Minibinder mutations against Campylobacter beta-lactamase

Target, beta-lactamase from Campylobacter: MRKIILAAILAAAAFGGNFEQATKIYLKKSDFENGARLFEKSCNDDKNAAGCYMAACLGEQGLSYNDDDDGGEKTFALYKKACDMGDMDGCTAVAAVYEGTILWQISQIDYEKAATLYEKACEGGVGEACYRAAAHHNGEYGGAKDPQKVRKYYSLACDHKDSQGCYMLAQGYEKGEQDMKKAMDIYGTSCDYGYTEGCVKFRELVKKTK

Starting minibinder: MKLSEEELVELAQQATKELKRALKKHGGHLSIDQRGDFFNSFIERHGVEDPVELYQHFVVIQAVFRKLA

Folding the sequences together gives this model.
């Protein structure tokens, strides 16, 4: 416990300024309200995208300082600011708002914008965003299906070690192209990344190829 | 039993440590479902009566560590 917290505080020193102080206050003093205030200062005064993201996270979880409760509008604005400054976790959060997954009370649902932002975050290395982008292109949110994009984004999800993305990619090879060797290899990768269903499918295909 | 805010943060830090050990076993990233299963197991083992606030702190601590990595 203390070893992990000390490492986090040392890593926060590389950021410096309000972000470092916010991290120390939250982790060492359990002062999440003043921590949230300092993360926001890091965002606004230090132009630190990670500060914007952290201030939004605290706001989303109801752990921010006693701001006027606007139903999540400030939190959404902070996620958007993080995204605009290049924080891909911020972009993923903005996409989740447009998807209706978080902050649903602000009524910002727009599945086309959600898919676009998940794609951006995916290409920026966020594996979960890749998985969600593929779901949108697979018609799960009412849009037209695009099998080429589904394949692309599950492949990227797997490249970023999203075990469910690997599983879905393998399933496409098994059921669509009926390439059992390739499906088995990718189910094995899904299993290695910790997805139990991938382990089951891998063993089933190993038995069939023996 | 209701936990103080300090106790909630400390317990969320303990959950983070245990998750980090689990991540070493898998060699990758846990899915949302797997993280949820981990958290449900954690709250059962520690007899947590008020898991919503613990989860809120757990999420924020994960976010902090993600930015520091």

The structures and binding effects described here are computed predictions that only experiments could confirm.

1. A63F, in binder helix 3, is predicted to bind much more weakly than the starting design, which remains the parent. The alanine rests against target M54, whereas the phenylalanine design has no reliable placement on the target. A rigid aromatic ring may be hard to accommodate here.

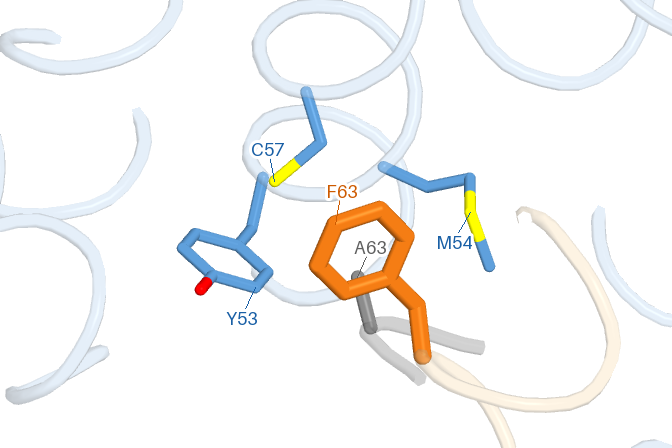
A63F with target Y53, M54 and C57, showing the old side chain in gray, the new one in orange and target residues in blue. Only one of the repeated predictions is pictured each time, with dashes for its possible hydrogen bonds; the discussion ignores those that don't recur across predictions.

2. Q13E, in helix 1, gives much weaker predicted binding. The parent's glutamine lies against target I5 and hydrogen bonds to the backbone of target L27, while the new design's position is uncertain. Glutamate has a similar shape but is charged and cannot donate a side-chain hydrogen bond, which suggests that the amide matters.

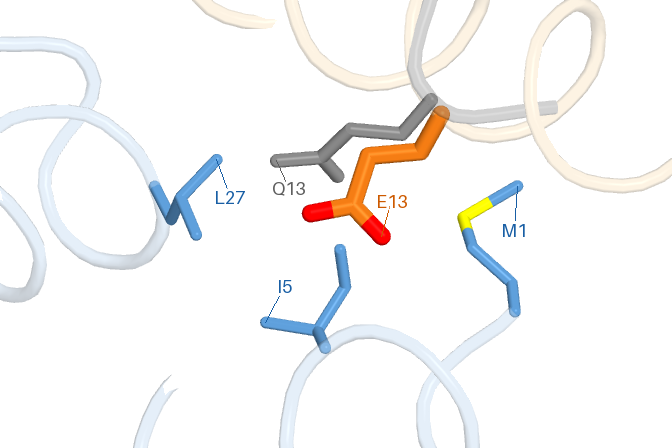
Q13E laid onto the parent's pose, with target M1, I5 and L27.

3. With K67H, near the end of helix 3, the design is predicted to bind more weakly. Lysine contacts target A50, Y53 and M54 and forms salt bridges with D87 and D89. Histidine still touches target A50, Y53 and D89 and hydrogen bonds to D87, but loses M54 and both salt bridges. A shorter, mostly neutral side chain probably suits this acidic patch less well.

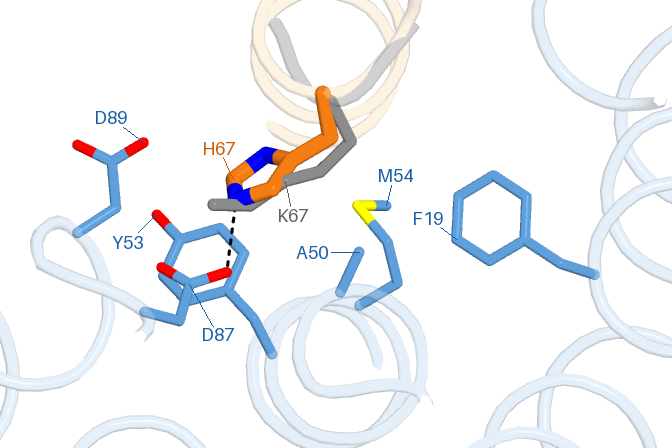
K67H among target F19, A50, Y53, M54, D87 and D89.

4. K67L is predicted to bind much more weakly. Leucine can neither pair with target D87 and D89, as lysine does, nor hydrogen bond to them through its side chain. That is a plausible cause, although the modelled complex is too uncertain to assign new contacts.

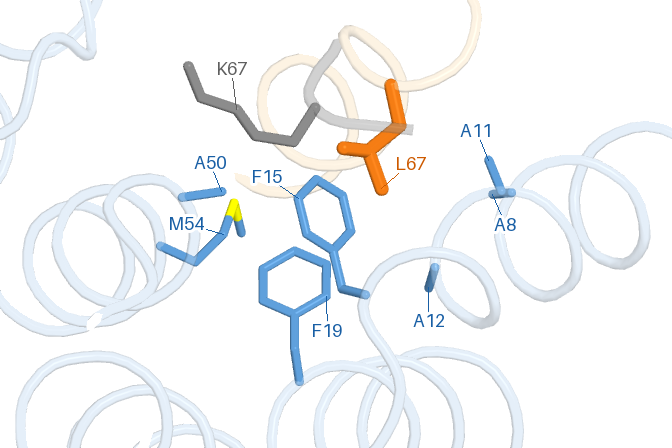
K67L with target A8, A11, A12, F15, F19, A50 and M54.

5. I61F, also in helix 3, weakens predicted binding. Isoleucine sits against target Y26, and no dependable arrangement emerges for phenylalanine. Both are hydrophobic, so the difference may lie in size or shape.

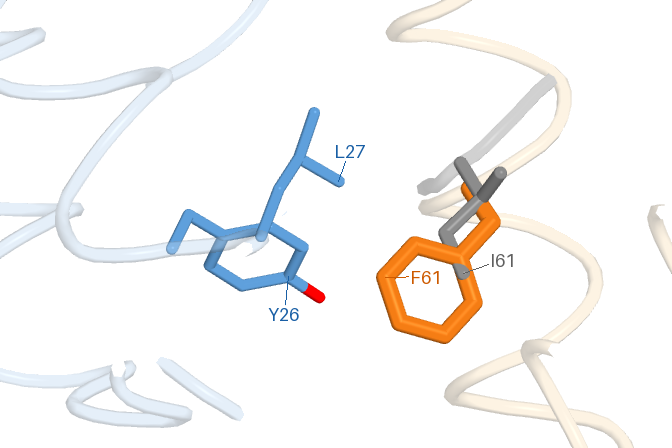
I61F beside target Y26 and L27.

6. V64L, in helix 3, is predicted to bind much more tightly and becomes the parent. Valine touches only target M54, while leucine, one carbon larger, also reaches F19, L27 and F39. It appears to fill a hydrophobic pocket that valine leaves partly empty. In helix 1, binder V9 gains contact with target Y26, and binder Q13 adds packing against target L27.

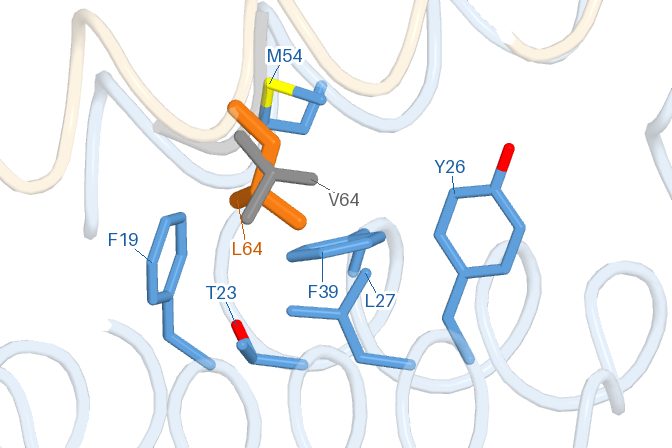
V64L among target F19, T23, Y26, L27, F39 and M54.

7. The loop mutation H26Y yields a design predicted to bind more weakly than the V64L parent. Histidine contacts target D192 and Y193, and tyrosine keeps only Y193. Binder E5, V9 and Q13 also lose packing contacts, so the larger ring may alter how the binder sits.

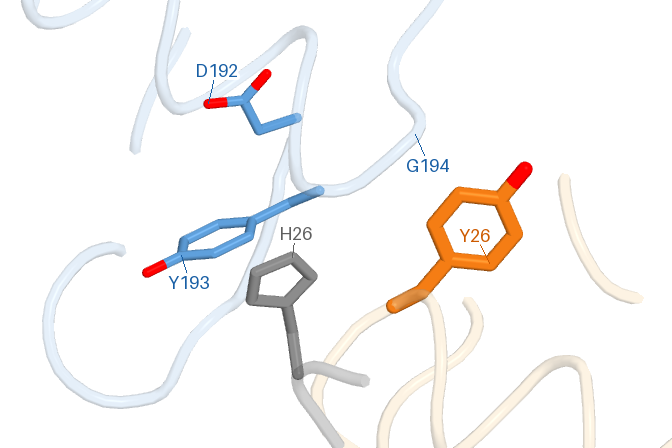
H26Y with target D192, Y193 and G194, the parent laid onto the new pose.

8. E53N, in helix 3, is predicted to bind more weakly. Glutamate only grazes target F32 and L63, and asparagine makes no lasting contact. Binder H26 loses target D192 and binder I61 loses target L27, but the contacts offer no clear cause.

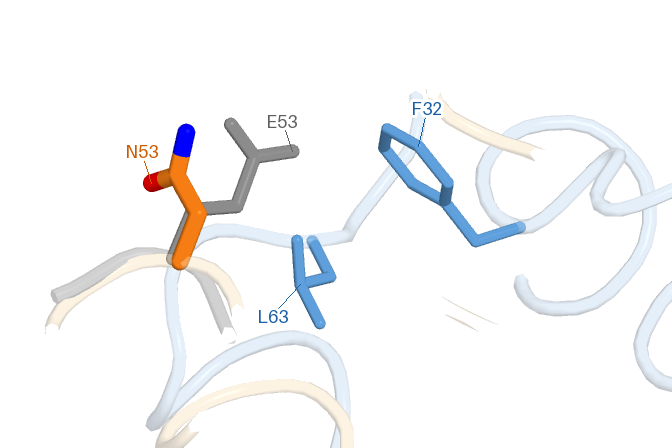
E53N near target F32 and L63.

9. Shortening a helix 1 side chain through E5D gives a design predicted to bind more tightly, and the parent now carries E5D and V64L. Aspartate keeps both the negative charge and glutamate's contact with target F32. Farther off, binder V60 gains target C57. A small adjustment of the whole interface is possible, since the local contact does not explain the gain.

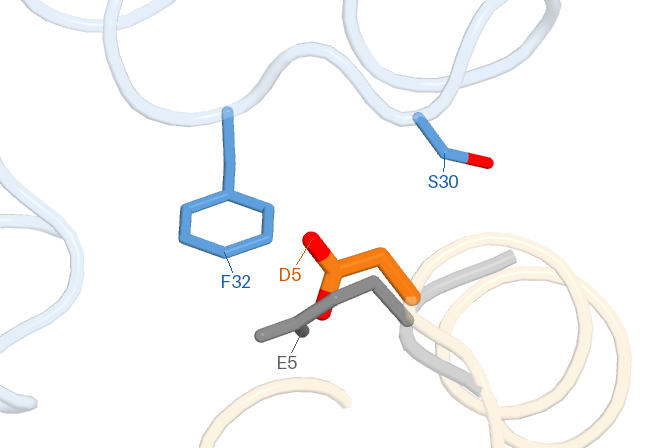
E5D beside target S30 and F32.

10. L64A is predicted to bind much more weakly than this new parent. Alanine retains target M54 but gives up F19, L27 and F39. Valine falls short of the same residues, which supports the inference that leucine's reach into the pocket is what counts.

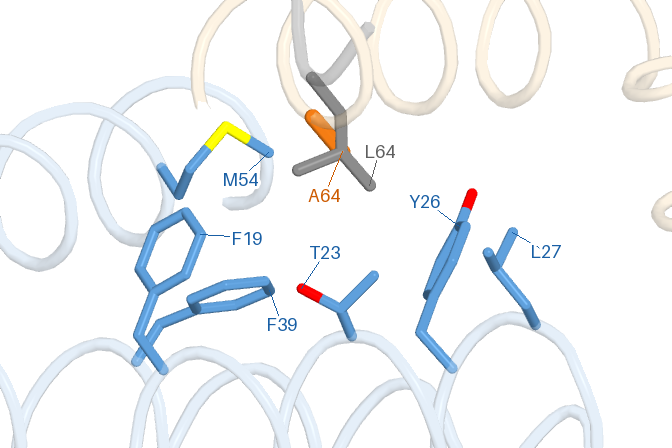
L64A among target F19, T23, Y26, L27, F39 and M54.

11. Predicted binding is much weaker with the loop mutation G27W. Glycine just brushes target K161, and tryptophan finds no consistent partner. The binder shifts, with its D5 leaving target F32 and its V9 leaving target Y26 and S30, while its H46 meets S30 instead. The loop may depend on glycine's small size or backbone freedom.

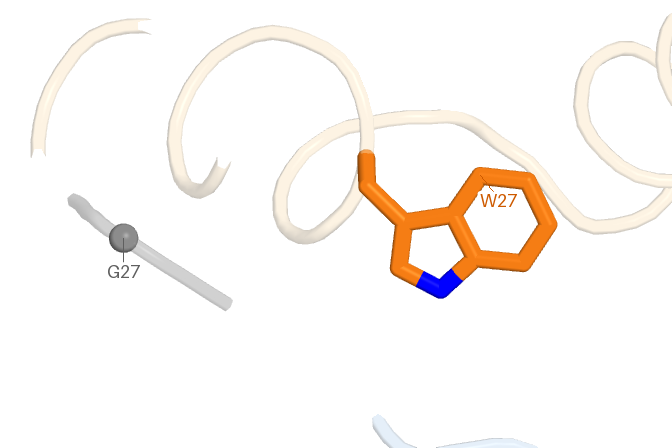
G27W with the parent laid onto the new pose and no target residue near enough to draw.

12. F38V, in helix 2, is predicted to bind more weakly. Neither side chain stays in touch with the target, yet binder H26 loses its contacts with target K161, D192 and Y193. The phenylalanine may support the binder's own fold and so help position the loop.

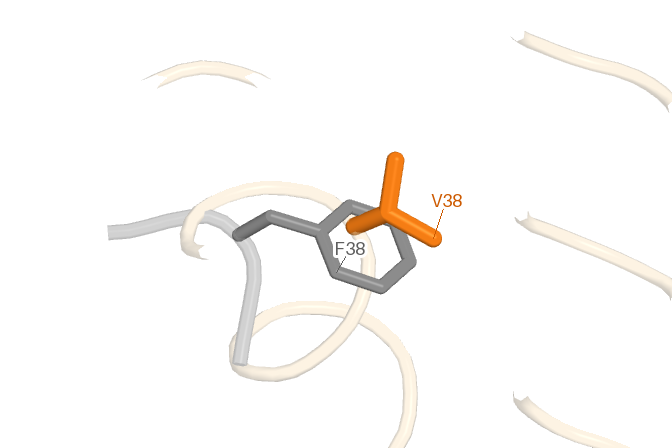
F38V, with no target residue near enough to draw.

13. K17L, in helix 1, leaves predicted binding about unchanged, and the parent keeps lysine. Either side chain lies against target I4, suggesting that this contact uses the hydrocarbon part of lysine more than its charge. Binder Q56 loses its hydrogen bond to the target Q61 backbone, with no evident net cost.

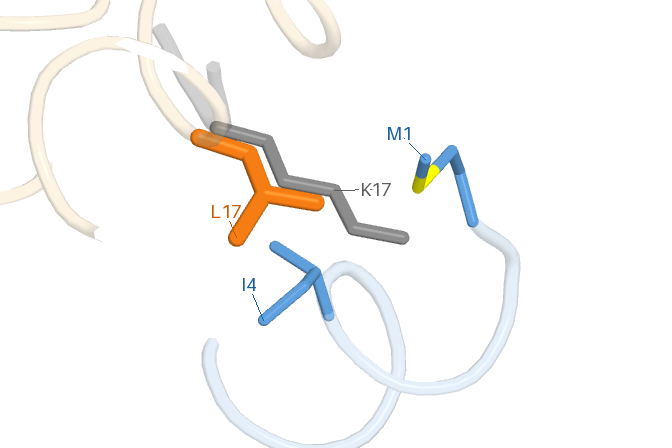
K17L beside target M1 and I4.

14. H26Y, now on the parent containing E5D, is again predicted to bind more weakly. This time tyrosine keeps both target D192 and Y193, but the backbone hydrogen bond from binder residue 26 to target K161 disappears. The two H26Y designs lose different contacts, so histidine's overall fit may matter more than any one interaction.

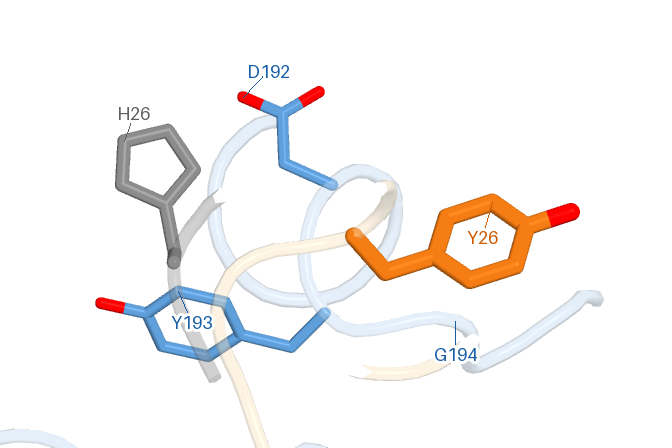
H26Y with target D192, Y193 and G194, the parent laid onto the new pose.

15. The A63Y design is predicted to bind much more weakly. Tyrosine trades alanine's contact with target M54 for Y53 and C57. Binder Q13 also loses packing against target L27, and binder H26 loses target K161 and D192. Taken with A63F, this suggests that a bulky ring here disturbs the seating of the binder.

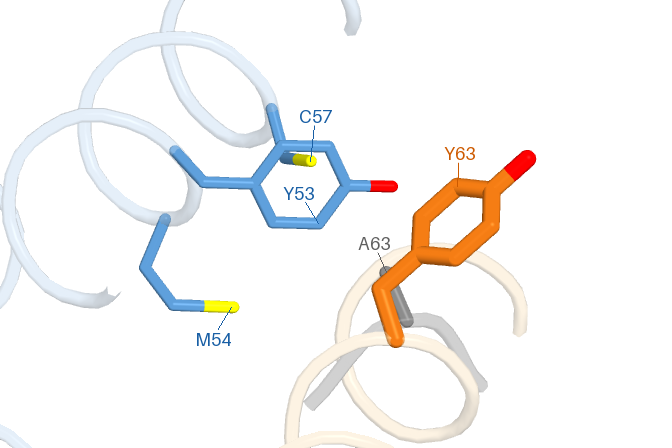
A63Y with target Y53, M54 and C57.

16. A63Q is predicted to bind about as tightly as the parent and is not carried forward. Glutamine preserves the contact with target M54, adds Y53 and C57, and hydrogen bonds to Y53. The site therefore seems to have room for a longer side chain if it is flexible. The cost of ordering and partly burying a polar group may cancel the added contacts.

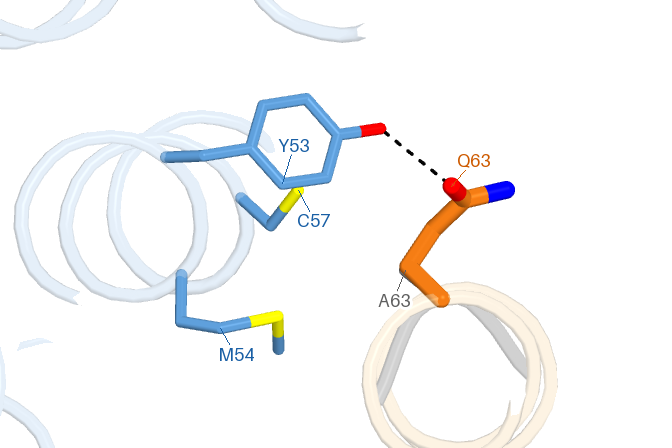
A63Q with target Y53, M54 and C57.

17. S31E, in the loop before helix 2, weakens predicted binding. Serine touches target Q164, whereas glutamate forms a salt bridge with target R132. Binder H29 gains target E128, Y131 and D162, but it and binder H26 both lose backbone hydrogen bonds to target K161. The new charge pair apparently does not make up for the altered loop contacts.

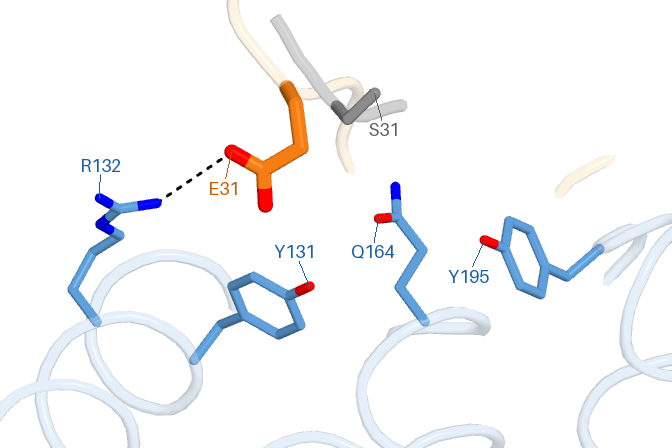
S31E among target Y131, R132, Q164 and Y195.

The best design overall carries E5D and V64L and is predicted to bind much more tightly than the start, in a confidently modelled complex.

Final minibinder: MKLSDEELVELAQQATKELKRALKKHGGHLSIDQRGDFFNSFIERHGVEDPVELYQHFVVIQALFRKLA

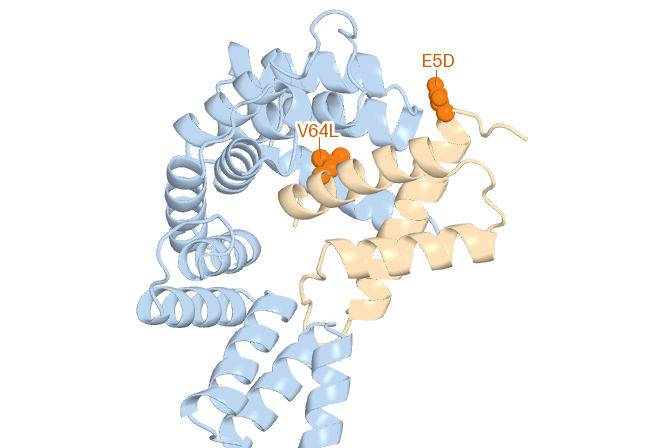
The whole final complex, with the target pale blue, the binder pale orange and the E5D and V64L side chains as orange spheres.

The predictions favor a binder anchored by a hydrophobic face on helix 3. Leucine at binder position 64 reaches target F19, L27, F39 and M54, and valine and alanine fare much worse. Around it, binder V60, F65 and L68 supply nonpolar contacts that remain untested, and position 61 prefers isoleucine to phenylalanine. Binder position 63 accepts alanine or glutamine, while 67 favors a positive lysine facing target D87 and D89.

On helix 1, the predictions favor aspartate over glutamate at position 5 and a neutral glutamine at 13 against the target L27 backbone, with lysine or leucine serving similarly at 17. They also favor keeping binder H26, G27 and S31 in the loop and F38 in helix 2, as well as E53 in helix 3, although some of these hardly meet the target. The changes to avoid are larger aromatic side chains at binder positions 26, 27, 61 and 63, glutamate at 13 or 31, and loss of the charge at 67.